# Side chains at the interface of a minibinder and an archaeal Toprim protein

The target is a Toprim domain-containing protein from Archaea.

Target sequence: MSTRDGLPDWVDERARRAGPPDREIRFRAAAKAIAESILRNRPSKGAPDCPVVVEGIKDERALRVLGFSGTIEKVNRGWDRSRLVAYLYGTYGTRNIIDRGPSLILLMDWDRTGGRIQTNLRDRLMALDVPVDEDLRRVLLRVMKPEGRTVESLAPHAKSLAPMIEEQLEARG

Starting binder: QTELERLKEFHEEVLERLAFLQRMARQLEEEGQSEESVEFLRERARVKEGFAERWKEKVEEQERADQ

A model of the two together, with the target as the first chain:
């Protein structure tokens, strides 16, 4: 008997924290970070075409649904880590040619495995004087955990995120 | 830094990336890596080749404008 309904307060409080106002605030923060990265990833003339590095093809598909139009690189390519890092360094250099910012946006999943890959890639790239952009992942880790812990998990929420992303893109030009 | 110097720097950086991709494609082919991996790198190189041609044209236009 006591295990049924025995802890309603903290359970109810958690449900209230995840309610619509909290979700909307979190999604707007995510949309802002996503839009900022979409702009850096654009391949058009004069735009940076900064690659986003993700784990696999399902993550790439999720980013396409969200409006990413530039280069998306995948870790799961059948290469060992050293070859992947050499490829990234040789292909993109230490700074983006157009905006001179970080040459890569690293976006591994924000679960345990993704965190280990993220740290390993960051450390190897930093050793080659390649600063990486981790801002998108940092925001998504903070605000999108209730929805999922993978880049792929963003796809079901594209309908909710898209108008907010478009708002941000219009505001930034 | 002049606009011509900036354009030349961009062109040189693109040529470096192209050369790297071509070398890596040859290396993977010699190692017997998958045809998919080799073709992926050759496609990346073709894209860089197009950018290299584009930036070369921009440099030449700027040289004419500066004269």
């Amino acid at each position: 008997m006591s295990t049924r309904d025995g802890l309603p307060d903290w359970v109810d409080e958690r449900a209230r924290r995840a309610g619509p106002p909290d979700r909307e605030i979190r999604f707007r923060a995510a949309a802002k970070a996503i839009a900022e990265s979409i702009l850096r990833n654009r391949p058009s003339k004069g735009a940076p075409d900064c690659p986003v590095v993700v784990e696999g093809i399902k993550d790439e598909r999720a980013l396409r649904v969200l409006g990413f139009s530039g280069t998306i690189e995948k870790v799961n390519r059948g290469w060992d880590r050293s070859r992947l890092v050499a490829y990234l360094y040789g292909t993109y250099g230490t700074r983006n040619i157009i905006d001179r910012g970080p040459s890569l946006i690293l976006l591994m999943d924000w679960d345990r495995t993704g965190g280990r890959i993220q740290t390993n890639l960051r450390d190897r790239l930093m050793a080659l004087d390649v600063p990486v952009d981790e801002d998108l992942r940092r925001v998504l880790l903070r605000v999108m955990k209730p929805e999922g812990r993978t880049v792929e998990s963003l796809a079901p929420h594209a309908k909710s995120l898209a108008p907010m992303i478009e708002e941000q893109l219009e505001a930034r030009g | 830094q002049t606009e011509l110097e900036r354009l030349k720097e961009f062109h040189e950086e693109v040529l470096e990336r192209l050369a790297f991709l071509q070398r890596m494609a040859r290396q993977l082919e010699e190692e017997g890596q998958s045809e998919e991996s080799v073709e992926f790198l050759r496609e990346r190189a073709r894209v860089k080749e197009g950018f290299a041609e584009r930036w070369k044209e921009k440099v030449e236009e700027q040289e004419r404008a500066d004269q």

All structures and binding effects described here are computed, not measured.

## The two binder helices

With R17T and R44S, predicted affinity for the target falls sharply. Binder Arg17, on helix 1, lies against target Thr91 and Tyr92, while Arg44, on helix 2, forms a salt bridge to target Glu73 and a hydrogen bond to Tyr87. The short replacements probably cannot span those distances, but the mutant cannot be placed reliably, and the two effects cannot be separated.

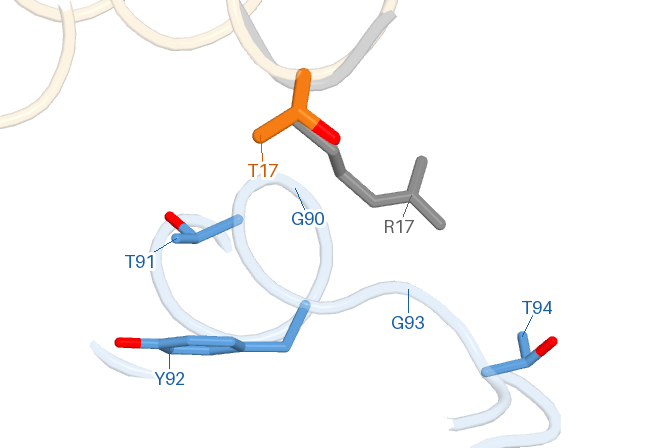
R17T overlaid on the earlier pose near target Gly90 through Thr94, with the old side chain gray, the new one orange and target residues blue. Only one of the repeated predictions is pictured each time, with dashes for its possible hydrogen bonds; the text counts only contacts that most of the models share.

For F10I, the computed verdict is a gain. Both side chains at this helix 1 position touch target Ile97, so the contacts alone do not explain it; a smaller, branched group may simply fit better against that aliphatic partner. This mutant becomes the working design.

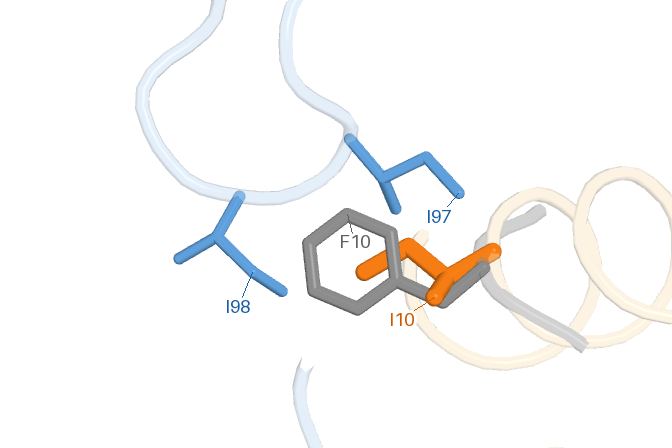
F10I beside target Ile97 and Ile98.

## Around target Glu73, Tyr87 and Thr91

The F40W and R54L mutant is expected to come out behind the working design. On binder helix 2, Phe40 rests against target Arg77, Trp79 and Tyr87. Tryptophan keeps Arg77 but trades the two aromatics for Glu73, and binder Arg44 loses both its polar bonds. Further along the helix, position 54 touches target Lys45 either way, so I suspect the bulky indole, though neither mutation is tested alone.

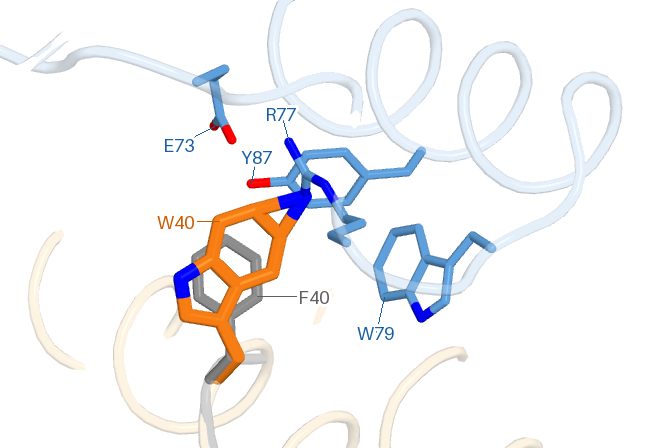
F40W with target Glu73, Arg77, Trp79 and Tyr87.

If F40H is applied, modelled binding goes down. Histidine hydrogen-bonds to target Glu73, Arg77 and Tyr87 but gives up the contact with Trp79. Meanwhile binder Arg44 leaves target Glu73 and Tyr87 for Thr71. The polar ring seems to compete for its neighbour's partners, so Phe40 stays.

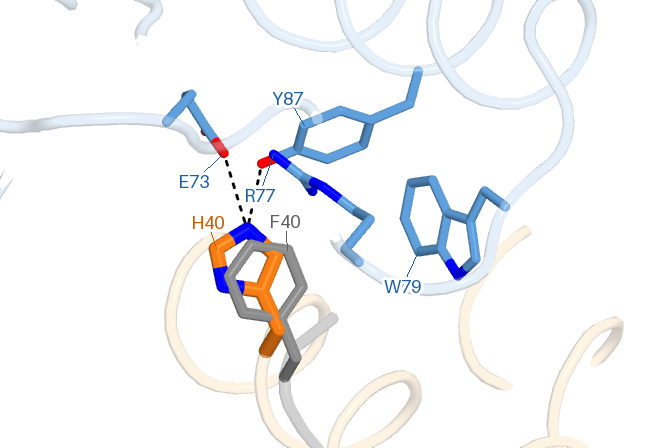
F40H with target Glu73, Arg77, Trp79 and Tyr87.

Take E16K with R17Q: this mutant is predicted to bind better. On binder helix 1, position 16 has no persistent target contact with either charge. Gln17 stays against target Thr91 and hydrogen-bonds to its backbone, a job well suited to an amide, although the Tyr92 contact goes, as does the salt bridge from binder Glu13 to target Arg100. Either mutation could be responsible, and both enter the working design.

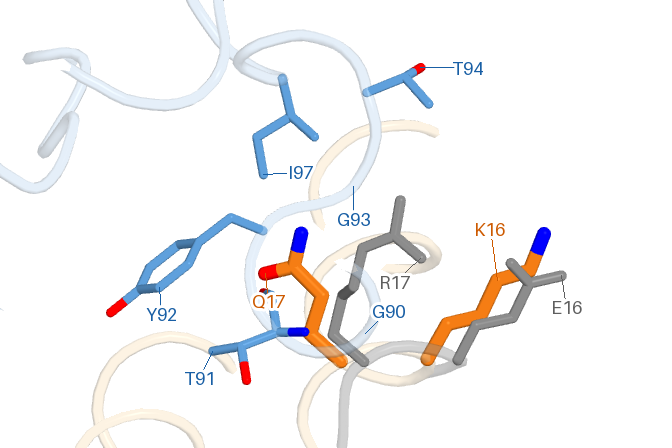
R17Q and E16K near target Gly90 through Thr94 and Ile97.

If we introduce L41K, we expect much looser binding. Leu41, on binder helix 2, sits against target Trp79 and Tyr87, and with lysine there is no dependable model of the complex. Burying a charge against these rings probably costs too much lost hydration, so we keep leucine.

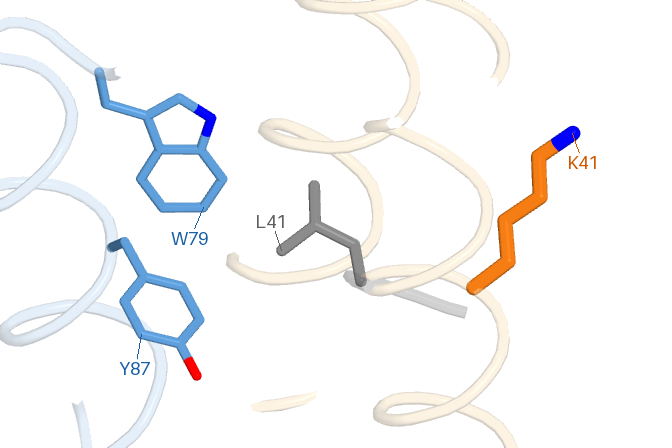
L41K overlaid on the earlier pose, with target Trp79 and Tyr87.

The R44M mutant's computed affinity drops steeply. Binder Arg44 bonds to target Glu73 and Tyr87, despite the nearby positive charge of target Arg77. Methionine would remove that repulsion but cannot replace either bond, and no convincing bound arrangement emerges. The polar links appear to matter more, which could also account for the earlier mutant containing R44S.

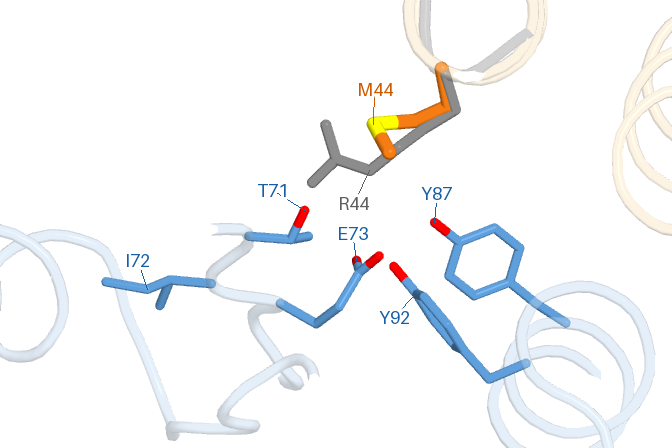
R44M overlaid on the earlier pose, with target Thr71, Ile72, Glu73, Tyr87 and Tyr92.

## The flanks at target Lys45 and Arg83

For K58L, the predicted verdict is neutral. Near the end of binder helix 2, both lysine and leucine touch target Lys45. Removing a like charge might seem useful, but flexible lysines can probably keep their tips apart already. The working design keeps Lys58.

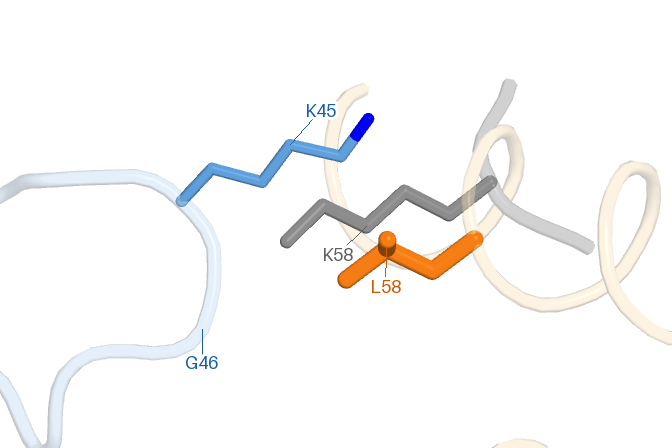
K58L beside target Lys45 and Gly46.

Tested together, L28F and R54Y are predicted to come out ahead of the working design. On binder helix 1, Leu28 touches only target Arg83 at this stage, whereas phenylalanine reaches Trp79 too. On helix 2, Arg54 now has no lasting contact, while tyrosine lies against target Lys45 and Gly46. Flat rings plausibly cover more surface at both flanks, though their separate shares are unknown. Both are carried forward.

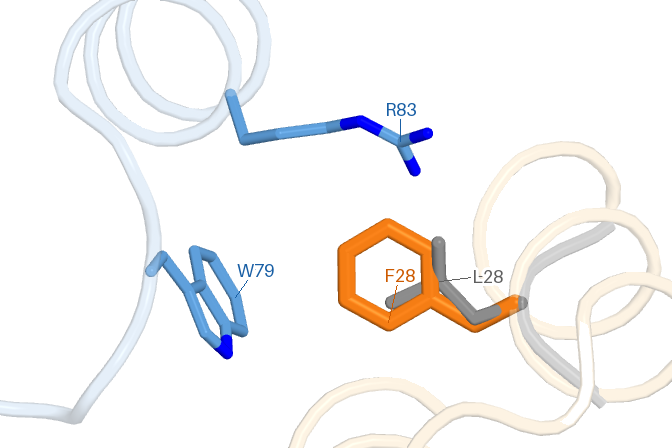
L28F with target Trp79 and Arg83.

## Target Thr91 and the neighbouring loops

Apply Q17T and W55T, and predicted binding declines. Binder Gln17 contacts target Thr91 and Tyr92 in the working design, but threonine reaches only Thr91. Binder Trp55, on helix 2, spans target Gly46 and Ile98, and its replacement holds neither. Binder Leu21 also loses target Thr91. The smaller side chains probably leave too little surface in contact, and neither is kept.

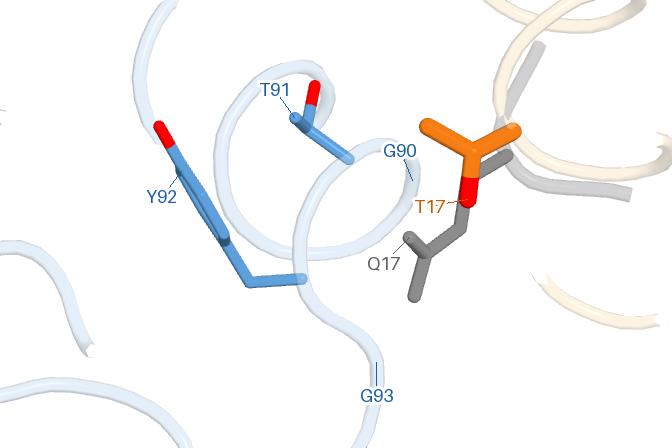
Q17T near target Gly90, Thr91, Tyr92 and Gly93.

Now take L21V with E61K: modelled binding is about the same. Binder Leu21, on helix 1, touches target Tyr87 and Thr91, and valine retains only Thr91. A new hydrogen bond from binder Gln17 to the backbone of target Tyr92 may compensate. Position 61, late in helix 2, has no regular partner before or after. The working design is unchanged.

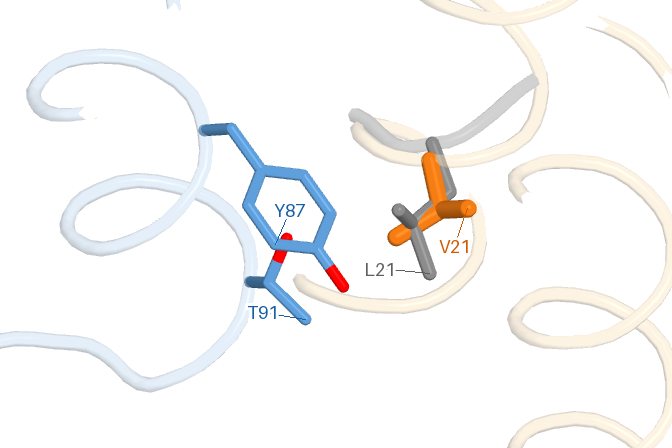
L21V with target Tyr87 and Thr91.

If we introduce Q17K and K48Y, we expect binding to hold steady. Binder Lys17 stays against target Thr91 and adds hydrogen bonds to the backbones of Thr91 and Tyr92. On helix 2, Lys48 only grazes target Thr91, while tyrosine settles against it and Pro48. Binder Arg44 gains a hydrogen bond to target Tyr92 but loses its Glu73 salt bridge, perhaps cancelling the additions. Neither mutation is retained.

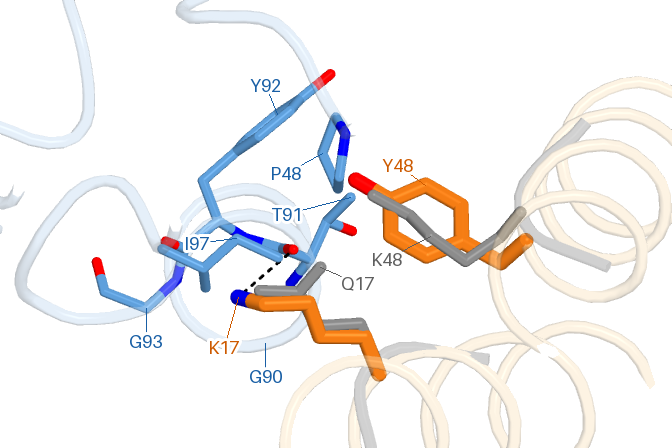
Q17K and K48Y with target Pro48, Gly90 through Gly93, and Ile97.

## Along the target helix from Arg83 to Gly90

With M24K and Q33S, predicted affinity decreases. Met24, on binder helix 1, leans on target Tyr87, whereas lysine finds no stable partner. In the binder's loop, Gln33 merely brushes target Arg83 and serine hydrogen-bonds to it; binder Phe20 also picks up target Thr91. Losing nonpolar cover on Tyr87 probably outweighs these additions, though the pairing leaves that unproven. Both are set aside.

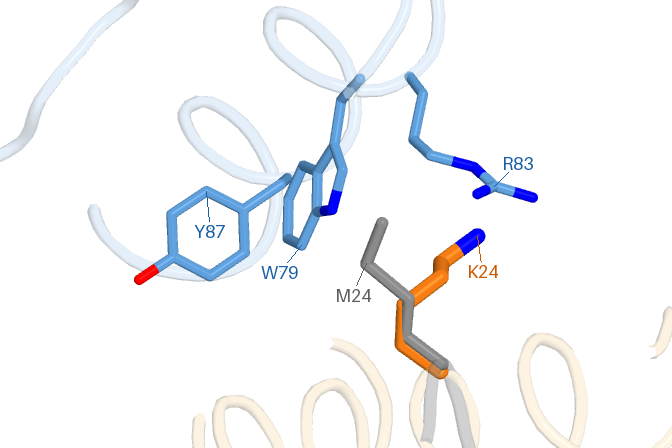
M24K near target Trp79, Arg83 and Tyr87.

For F20L with F51Y, the computed verdict is a large loss. Phe20, on binder helix 1, covers target Tyr87 and Gly90; leucine keeps Gly90 but exchanges Tyr87 for Tyr89. On helix 2, Phe51 skims target Pro43 and Asp49, whereas tyrosine lies along Gly46, Ala47 and Pro48 and hydrogen-bonds to the Ala47 backbone. Binder Ile10 also loses a contact with target Ile98. The cost may come from leaving Tyr87, from accommodating the new hydroxyl, or both, and the two phenylalanines stay.

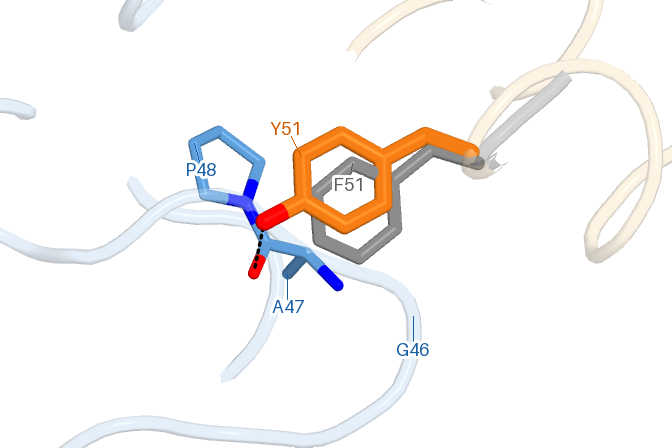
F51Y near target Gly46, Ala47 and Pro48, with the old binder overlaid on the new pose.

The L21F and F28I mutant is expected to fall far behind the working design. Binder Phe21 keeps target Tyr87 but loses Thr91, and Ile28 hardly reaches target Arg83, where phenylalanine covered both it and Trp79. The binder shifts, separating its Gln17 from target Thr91 and breaking both the hydrogen bond and the packing between its Ser37 and target Trp79. More bulk mid-helix with less near the end may unseat helix 1, so neither is kept.

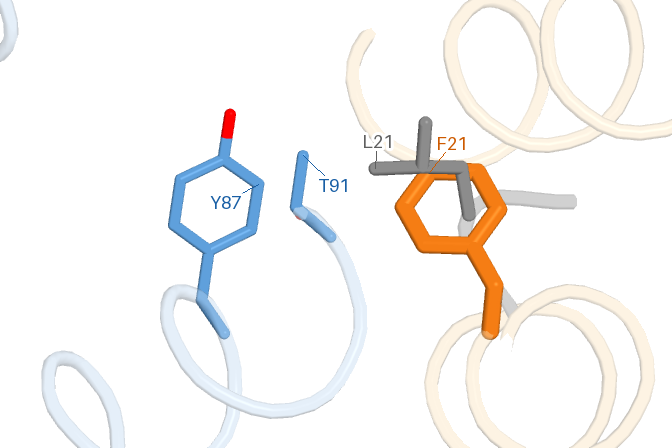
L21F with target Tyr87 and Thr91.

## The periphery of binder helix 2

If V59I is applied, predicted binding stays flat. Neither valine nor isoleucine at this binder position makes sustained contact with the target, so the extra carbon presumably has nothing to engage. Val59 stays.

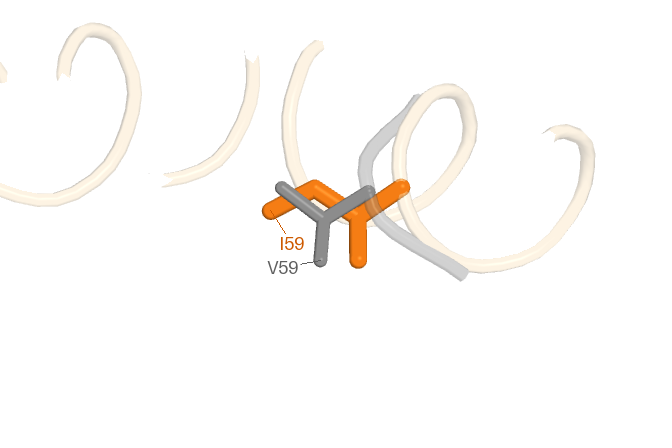
V59I, with no target residue near enough to draw.

## The interface as a whole

The best design overall carries F10I, E16K, R17Q, L28F and R54Y. It is predicted to bind far better than the start, and its interface is modelled with confidence.

Final binder: QTELERLKEIHEEVLKQLAFLQRMARQFEEEGQSEESVEFLRERARVKEGFAEYWKEKVEEQERADQ

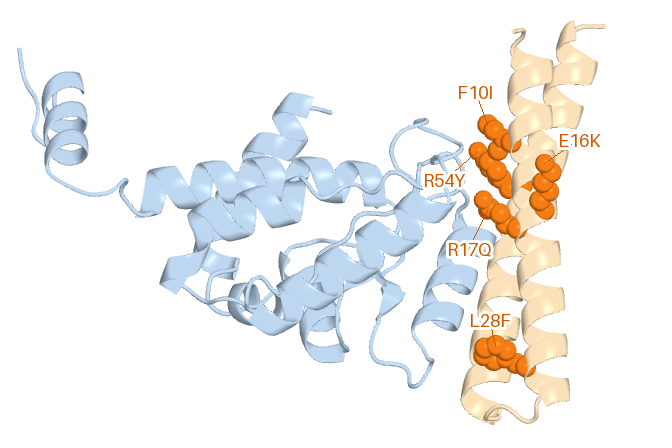
The final complex, with the target pale blue, the binder pale orange and side chains that differ from the start as orange spheres.

The predictions favor a nonpolar surface around target Trp79 and Tyr87, supplied by binder Phe20, Leu21, Met24, Phe28, Phe40 and Leu41, next to an Arg44 that can reach target Glu73 and Tyr87. Single mutations give the clearest support to phenylalanine at 40, leucine at 41, arginine at 44 and, facing target Ile97, isoleucine at 10.

Paired mutations suggest, less firmly, a long polar side chain at binder position 17 for the backbone around target Thr91, and aromatic rings at 28, 54 and 55 for the flanks. The substitutions tried at 58, 59 and 61 appear to matter little.

The predictions argue against lysine in the nonpolar patch, against residues at 40 that draw Arg44 from its partners and, tentatively, against added bulk at 21. Extra hydrogen bonds do not reliably improve predicted binding when established contacts are lost along the way.